Side-chain substitutions in a minibinder against a heptose bisphosphate phosphatase

The surface covered by the binder ran across helices, loops and an exposed strand of D,D-heptose 1,7-bisphosphate phosphatase from Alphaproteobacteria, and it mixed acidic side chains with hydrophobic patches. The binder was a 65-residue miniprotein. Nothing was measured in the laboratory: all structures and effects were computed by a prediction model.

Target sequence: MVKKAGTPSVFLDRDGVIVKAHIKNNKPFAVNNIDDFEILPGVKEAIQSLKDLDFLVVVVTNQPDISKGLINANTLNKMHEILMSELAIDDIKFCPHISENNCSCRKPKPGMLLEASSEHLIDLNNSYMIGDRISDIEAGNSAGCKCIFIDYDYSETKGKKIGTSMIVRSLPQAVDLIKKL

Starting binder sequence: MYYSLSIYKRDGKAIVTLRKRRDPYGDSYSYSASEVVGVKEYDDASKFENPKNREERRELIRKLQ

The predicted pose of the binder on its target:
């Protein structure tokens, strides 16, 4: 029997899950200014709880604003440095592409989750993807993760199948659900 | 540029990996923009306490440098 004991992970979207999203026309956007970059209430404790349950915690985020010239690399790097210093996050993966680039990493494709899995030897089948957009759930399902959806009642979600029955309102609630499973 | 810690427990050990992260420059999500600069194994994972705050994380980073 070939035994490769992987470590379970929780993959987190950044905007709307860890940090406040900028809402415009009932759609979430990343903030582009460091002064507006704010960690949501309860997130620090929720992530610590995941670490205490021996999960890896990996952020996976689409950041097309790099390709659009709306944020520079130095500002994005400072934002991610804040996350790594303030939160018990093991890794951050981001995709700078727009959909026209047809890359392998931009959600709903699973590329960021698969790369993190290869790098950290993650047991994807015992891992979770947590996000607030349908593309997060599609990426997680495609990677073979269990998925938890944070429902902010965005316009894009109306009338759509979410792809998971695990629906919550925040990262702390998602972590509470994980603790019961 | 910043440092990141990954911490996981496997086979009764705690494994801590320190990576140096470089600025993201237009490519992929920077698989080439990080390098492992330290790895430490702790033989008894049950005695390894996860760092709880920024100061404890910084202390652990120093130990791996």
């Amino acid at each position: 029997m070939v035994k490769k004991a992987g470590t379970p992970s929780v993959f987190l979207d950044r905007d709307g899950v860890i940090v406040k999203a900028h809402i415009k026309n009932n759609k979430p956007f990343a903030v582009n200014n460091i002064d507006d970059f704010e960690i949501l209430p309860g997130v620090k404790e929720a992530i610590q709880s995941l670490k205490d349950l021996d999960f890896l915690v990996v952020v996976v985020t689409n950041q097309p604003d790099i390709s659009k010239g709306l944020i520079n690399a130095n500002t994005l790097n400072k934002m991610h440095e804040i996350l790594m210093s303030e939160l018990a996050i093991d890794d951050i993966k981001f995709c700078p592409h727009i959909s026209e680039n047809n890359c392998s990493c931009r959600k709903p494709k699973p590329g960021m989750l698969l790369e993190a899995s290869s790098e950290h030897l993650i047991d994807l089948n015992n891992s979770y993807m947590i996000g607030d957009r349908i593309s997060d759930i599609e990426a997680g399902n495609s990677a073979g993760c269990k998925c938890i959806f944070i429902d902010y009642d965005y316009s894009e979600t109306k009338g759509k199948k979410i792809g998971t029955s695990m629906i919550v309102r925040s990262l702390p609630q998602a972590v509470d659900l994980i603790k019961k499973l | 540029m910043y440092y990141s810690l990954s911490i996981y427990k496997r086979d009764g050990k705690a494994i801590v990996t320190l990576r140096k992260r470089r600025d993201p420059y237009g490519d992929s999500y920077s698989y080439s923009a990080s390098e492992v600069v330290g790895v430490k194994e702790y033989d008894d994972a049950s005695k390894f306490e996860n760092p709880k705050n920024r100061e404890e994380r910084r202390e652990l980073i120093r130990k791996l440098q």

Each variant was made from, and compared with, the current lead, initially the starting binder. The substitution Arg10→His altered a residue in the binder's first strand that hydrogen-bonded to the backbone of target Ala5. Predicted binding was greatly reduced, and the model could not place the variant reliably. Histidine may have been too short to reach the target backbone.

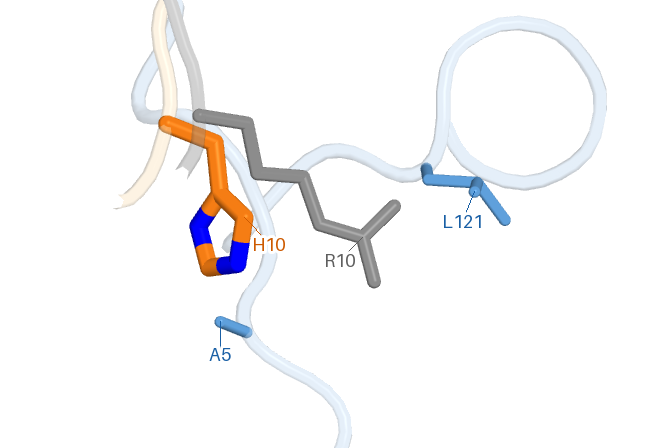
Arg10→His overlaid on the lead's pose near Ala5 and Leu121, with the old side chain gray, the new one orange and target residues blue. In every panel, a dashed line is a polar contact in that particular model; only those that persist from model to model count as bonds in the text.

Arg10→Val replaced the same hydrogen-bond donor with a small hydrophobic group. This was predicted to be strongly deleterious, again leaving the binding mode uncertain. Together, the two results suggested that the position needed arginine's reach, its charge, or both.

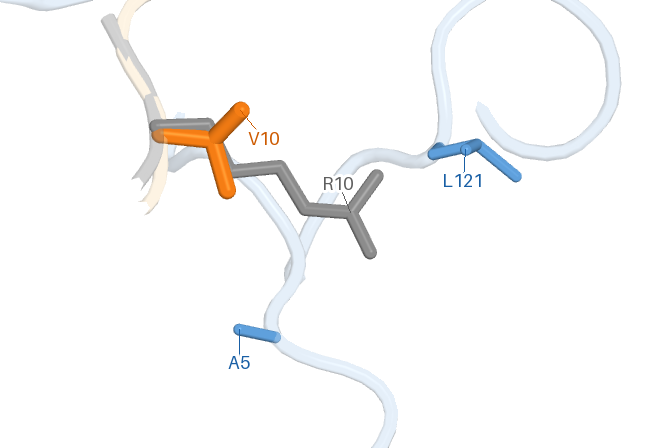
Arg10→Val overlaid on the lead's pose near target Ala5 and Leu121.

In the binder's second strand, Arg21→Ser removed a salt bridge to target Asp91, along with a positive charge close to target Lys93. The variant ranked far lower and had no dependable placement. Any relief of repulsion was apparently outweighed by losing a long side chain and its ion pair.

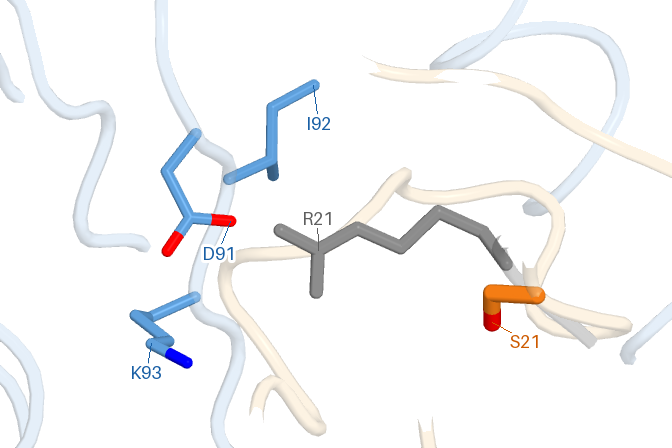
Arg21→Ser overlaid on the lead's pose near target Asp91, Ile92 and Lys93.

Arg21→Trp exchanged that same salt-bridging residue for a large aromatic one. It was expected to enhance affinity greatly, and the variant became the current lead. The indole lay against target Met84 and Ile92, probably covering hydrophobic surface that serine could not reach. Elsewhere, binder Arg10 gained a hydrogen bond to the backbone of target His120 and binder Tyr31 met Glu115, while binder Tyr2 and Pro24 lost contact with His80 and Phe94, respectively.

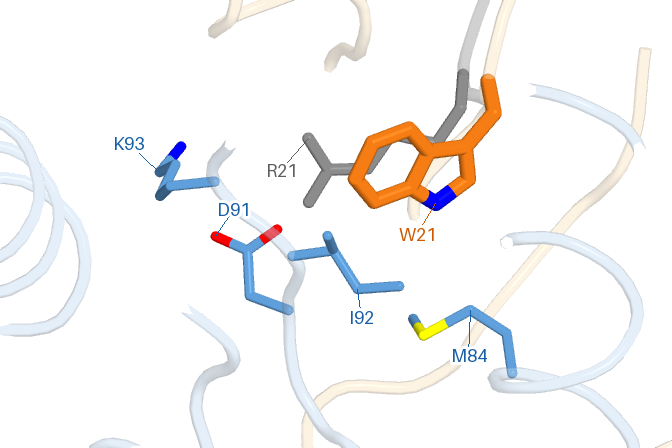
Arg21→Trp beside target Met84, Asp91, Ile92 and Lys93.

One variant combined Ser6→Met in the first strand with Tyr29→Leu and Asn50→Tyr in loops. Ser6 had touched target Asp90, Tyr29 had rested on Ala73 and Phe94, and Asn50 had hydrogen-bonded to Asp52 and the Lys51 backbone. Predicted binding was improved, and all three substitutions were carried into the new lead. Met6 reached target Leu56, Asp90, Asp91 and His120, while Leu29 settled against Ile66, Ala73 and Pro96. Tyr50 lay along Lys51, Asp52 and Asp54, hydrogen-bonding to Asp54. Broader packing was a plausible cause, although no single substitution could be credited.

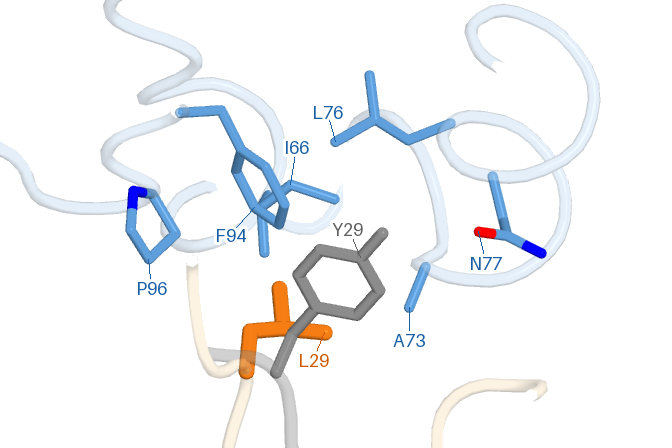
Tyr29→Leu among target Ile66, Ala73, Phe94 and Pro96.

Ile7→Lys, Tyr31→His and Lys52→Thr were introduced together. The backbone of binder Ile7 had hydrogen-bonded to target Lys51 and Asp90, loop residue Tyr31 had covered Phe94 and Cys105, and Lys52 had only grazed Gln48. By the model, the variant was much less likely to bind, and its position was unresolved. A smaller, more polar ring at position 31 or a disturbed strand at position 7 could have been responsible.

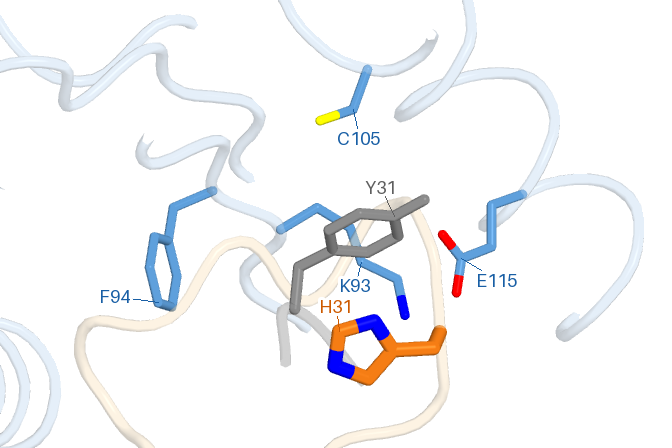
Tyr31→His overlaid on the lead's pose near target Lys93, Phe94, Cys105 and Glu115.

Leu29→Phe, Tyr50→Glu and Lys52→Ala changed the binder residues that contacted, respectively, the target's Ile66 patch, its Lys51 to Asp54 segment and, faintly, Gln48. The combination was expected to reduce affinity sharply, and no reliable complex emerged. Glutamate may have been repelled by target Asp52 and Asp54, but the other substitutions could also have contributed.

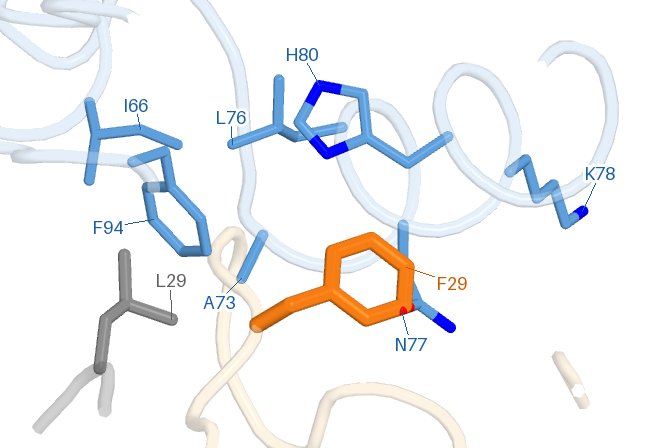
Leu29→Phe overlaid on the lead's pose near target Ile66, Ala73, Asn77 and Phe94.

Near the start of the binder's first strand, Tyr2→Lys replaced a ring lying against target Glu81 and Met84. The variant ranked far lower, with no convincing orientation on the target. Although lysine might have paired with the glutamate, a flexible charged chain was probably a poor cover for the methionine.

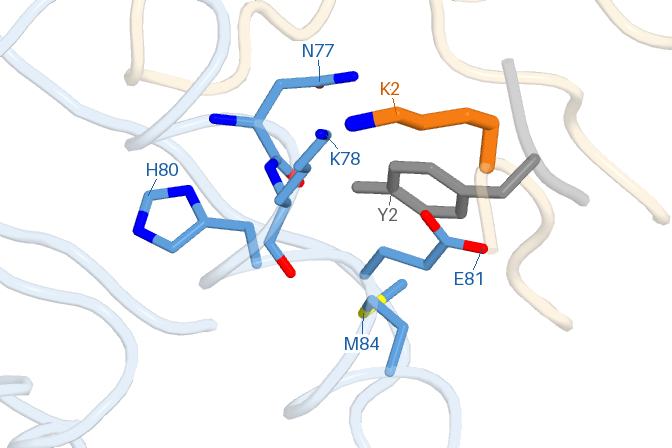
Tyr2→Lys overlaid on the lead's pose near target His80, Glu81 and Met84.

Tyr2→Phe removed only the hydroxyl from the ring contacting Glu81 and Met84. It was predicted to be neutral, and the lead kept tyrosine. Phenylalanine made the same contacts, implying that the ring mattered and the hydroxyl was dispensable.

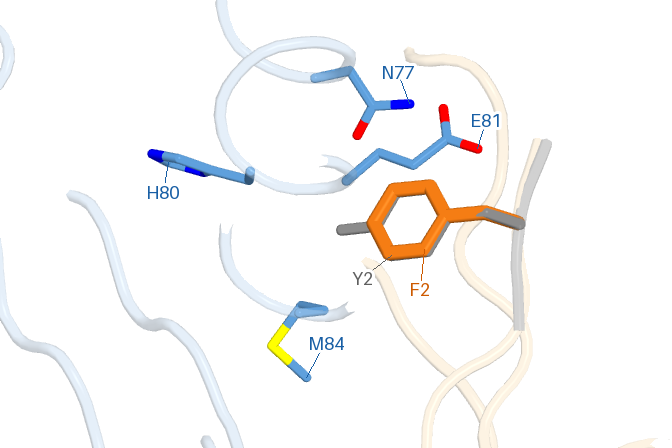
Tyr2→Phe beside target Asn77, His80, Glu81 and Met84.

In the binder's helix, Arg57→Phe replaced a side chain that hydrogen-bonded to the backbone of target Ser85 and Glu86 and leaned on Leu87. Predicted binding was greatly reduced. Phenylalanine found no lasting contact, presumably because it could not donate hydrogen bonds to the backbone carbonyls. The losses spread: binder Arg19 gave up a salt bridge to target Asp91, Trp21 left Met84, and Tyr50 no longer lay against Asp54.

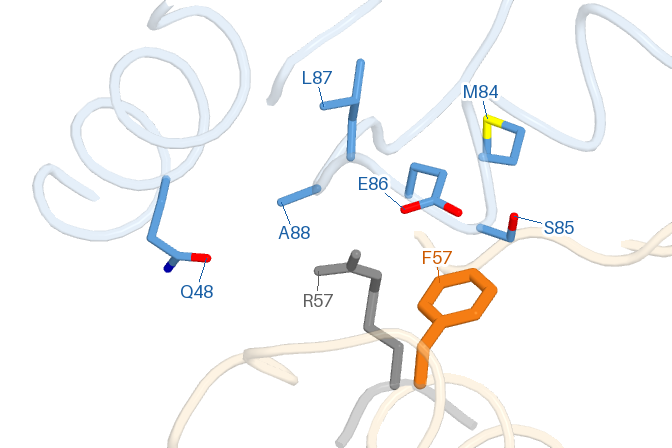
Arg57→Phe near target Ser85, Glu86 and Leu87.

Arg22→Thr, Pro24→Lys and Leu29→Ser all fell in one binder loop. Arg22 had brushed target Asn77, Pro24 had rested on Ala73 and Asn77, and Leu29 had covered Ile66, Ala73 and Pro96. Predicted binding was essentially unchanged, so the lead was retained. Thr22 still brushed Asn77, Lys24 had no stable partner, and Ser29 only skimmed Phe94. New contacts from binder Tyr2 and Asp23 to Asn77, and from Tyr25 to Ala73, may have compensated.

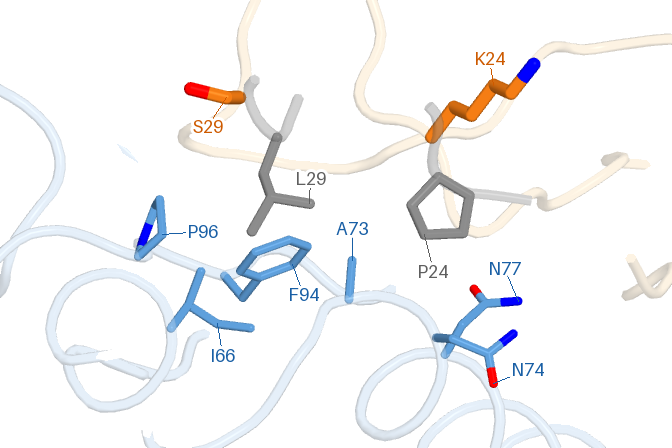
Leu29→Ser and Pro24→Lys near target Ile66, Ala73, Asn77, Phe94 and Pro96.

Arg22→Tyr, Asp23→Ser and Ser32→Gly altered loop residues in marginal contact with the target, the first two at Asn77 and the third at Lys93 and Glu115. The variant ranked about level with the lead and was not adopted. Tyr22 and Ser23 stayed marginal and Gly32 made no steady contact, consistent with peripheral roles. Binder Arg57 gained contact with target Ala88, while Arg19 lost both its salt bridge to Asp91 and its unfavorable proximity to Lys93.

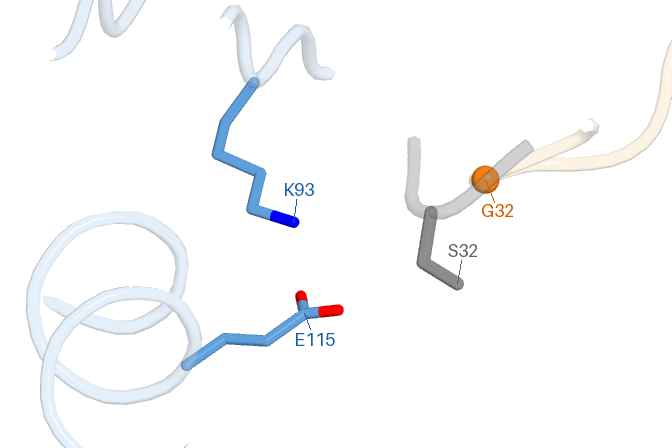
Ser32→Gly near target Lys93 and Glu115.

Ile7→Ser, Asp23→Ser and Asp27→Ser placed serines at the strand position whose backbone bonded to target Lys51 and Asp90, a loop position grazing Asn77, and another without a persistent contact. The set was predicted to be strongly deleterious and could not be positioned with confidence. Because Ser23 had been tolerated in another combination and Asp27 had no steady partner, suspicion fell on position 7. Isoleucine favors strand geometry and may have supported those backbone bonds, but its effect was never isolated.

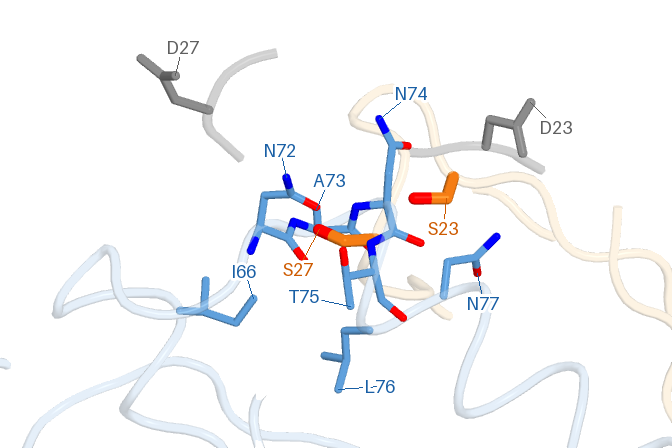
Asp27→Ser and Asp23→Ser overlaid on the lead's pose near target Ala73, Asn74 and Asn77.

Arg54→Lys changed a binder helix residue that touched target Ser85 and formed a salt bridge with Glu86. The effect was predicted to be neutral, and arginine stayed in the lead. Lysine preserved both interactions and also lay against Glu86, while binder Arg57 picked up Ala88. Either positive side chain seemed adequate.

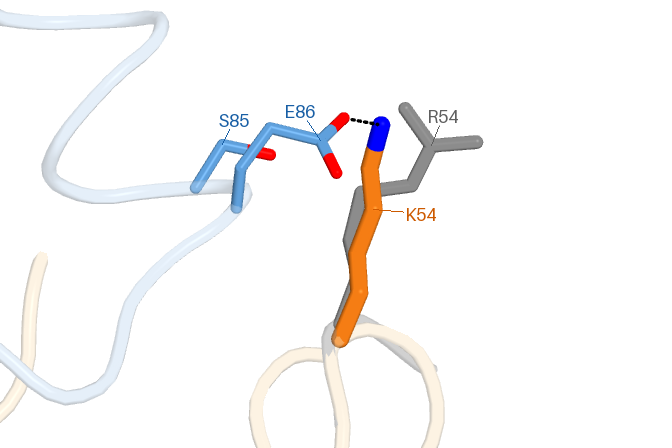
Arg54→Lys beside target Ser85 and Glu86.

Trp21→Val shortened the binder side chain that, in the current lead, rested on target Met84. The variant was far less likely to bind, by the model. Valine made no consistent contact, and the binder adopted a different pose. Hydrophobicity alone thus appeared insufficient: like serine, valine probably lacked the size to span the gap.

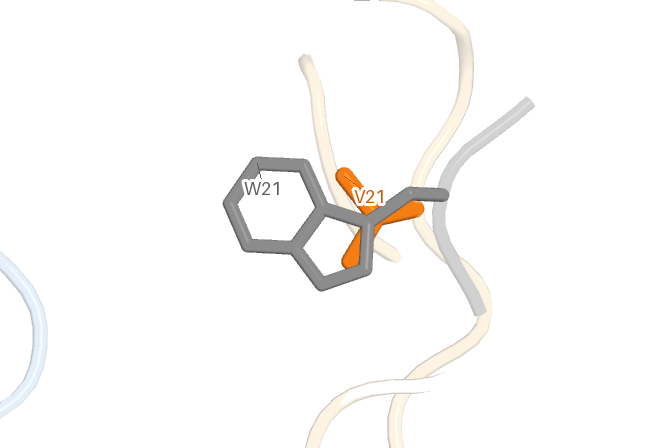
Trp21→Val with the earlier binder laid onto the variant's pose, and no target residue close enough to be drawn.

The best design overall carried Ser6→Met, Arg21→Trp, Tyr29→Leu and Asn50→Tyr. It ranked far higher than the starting binder, and its interface was predicted with confidence.

Final binder sequence: MYYSLMIYKRDGKAIVTLRKWRDPYGDSLSYSASEVVGVKEYDDASKFEYPKNREERRELIRKLQ

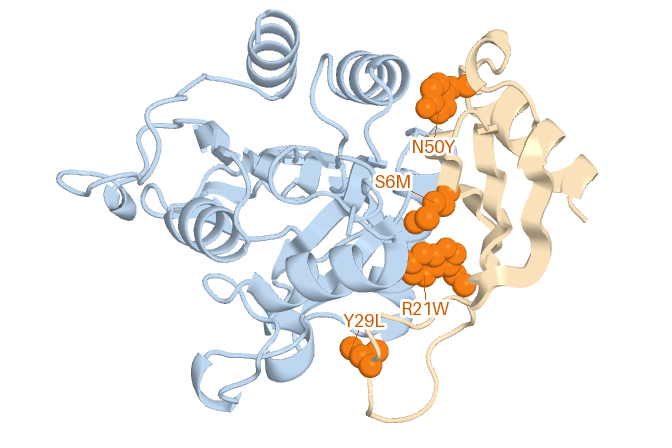
The final complex, with the target pale blue, the binder pale orange and side chains that differ from the start shown as orange spheres.

The predictions favored covering target Met84 with aromatic side chains: tryptophan at binder position 21 and tyrosine or phenylalanine at position 2. They favored arginine where the binder hydrogen-bonded to the target backbone, at position 57 for Ser85 and Glu86, and at position 10, which in the final model reached His120 and Leu121. Arginine or lysine served at position 54, opposite Glu86. Met6, Leu29 and Tyr50 were favored as a group, although the loop around positions 22 to 29 tolerated some combined changes.

The predictions argued against small residues at position 21, lysine at position 2, and replacing Arg10 or Arg57 with side chains lacking their reach and hydrogen-bonding capacity. With less certainty, since the evidence came from combined substitutions, they favored keeping Ile7 and Tyr31 and avoiding a negative charge at position 50, beside the target's Asp52 and Asp54.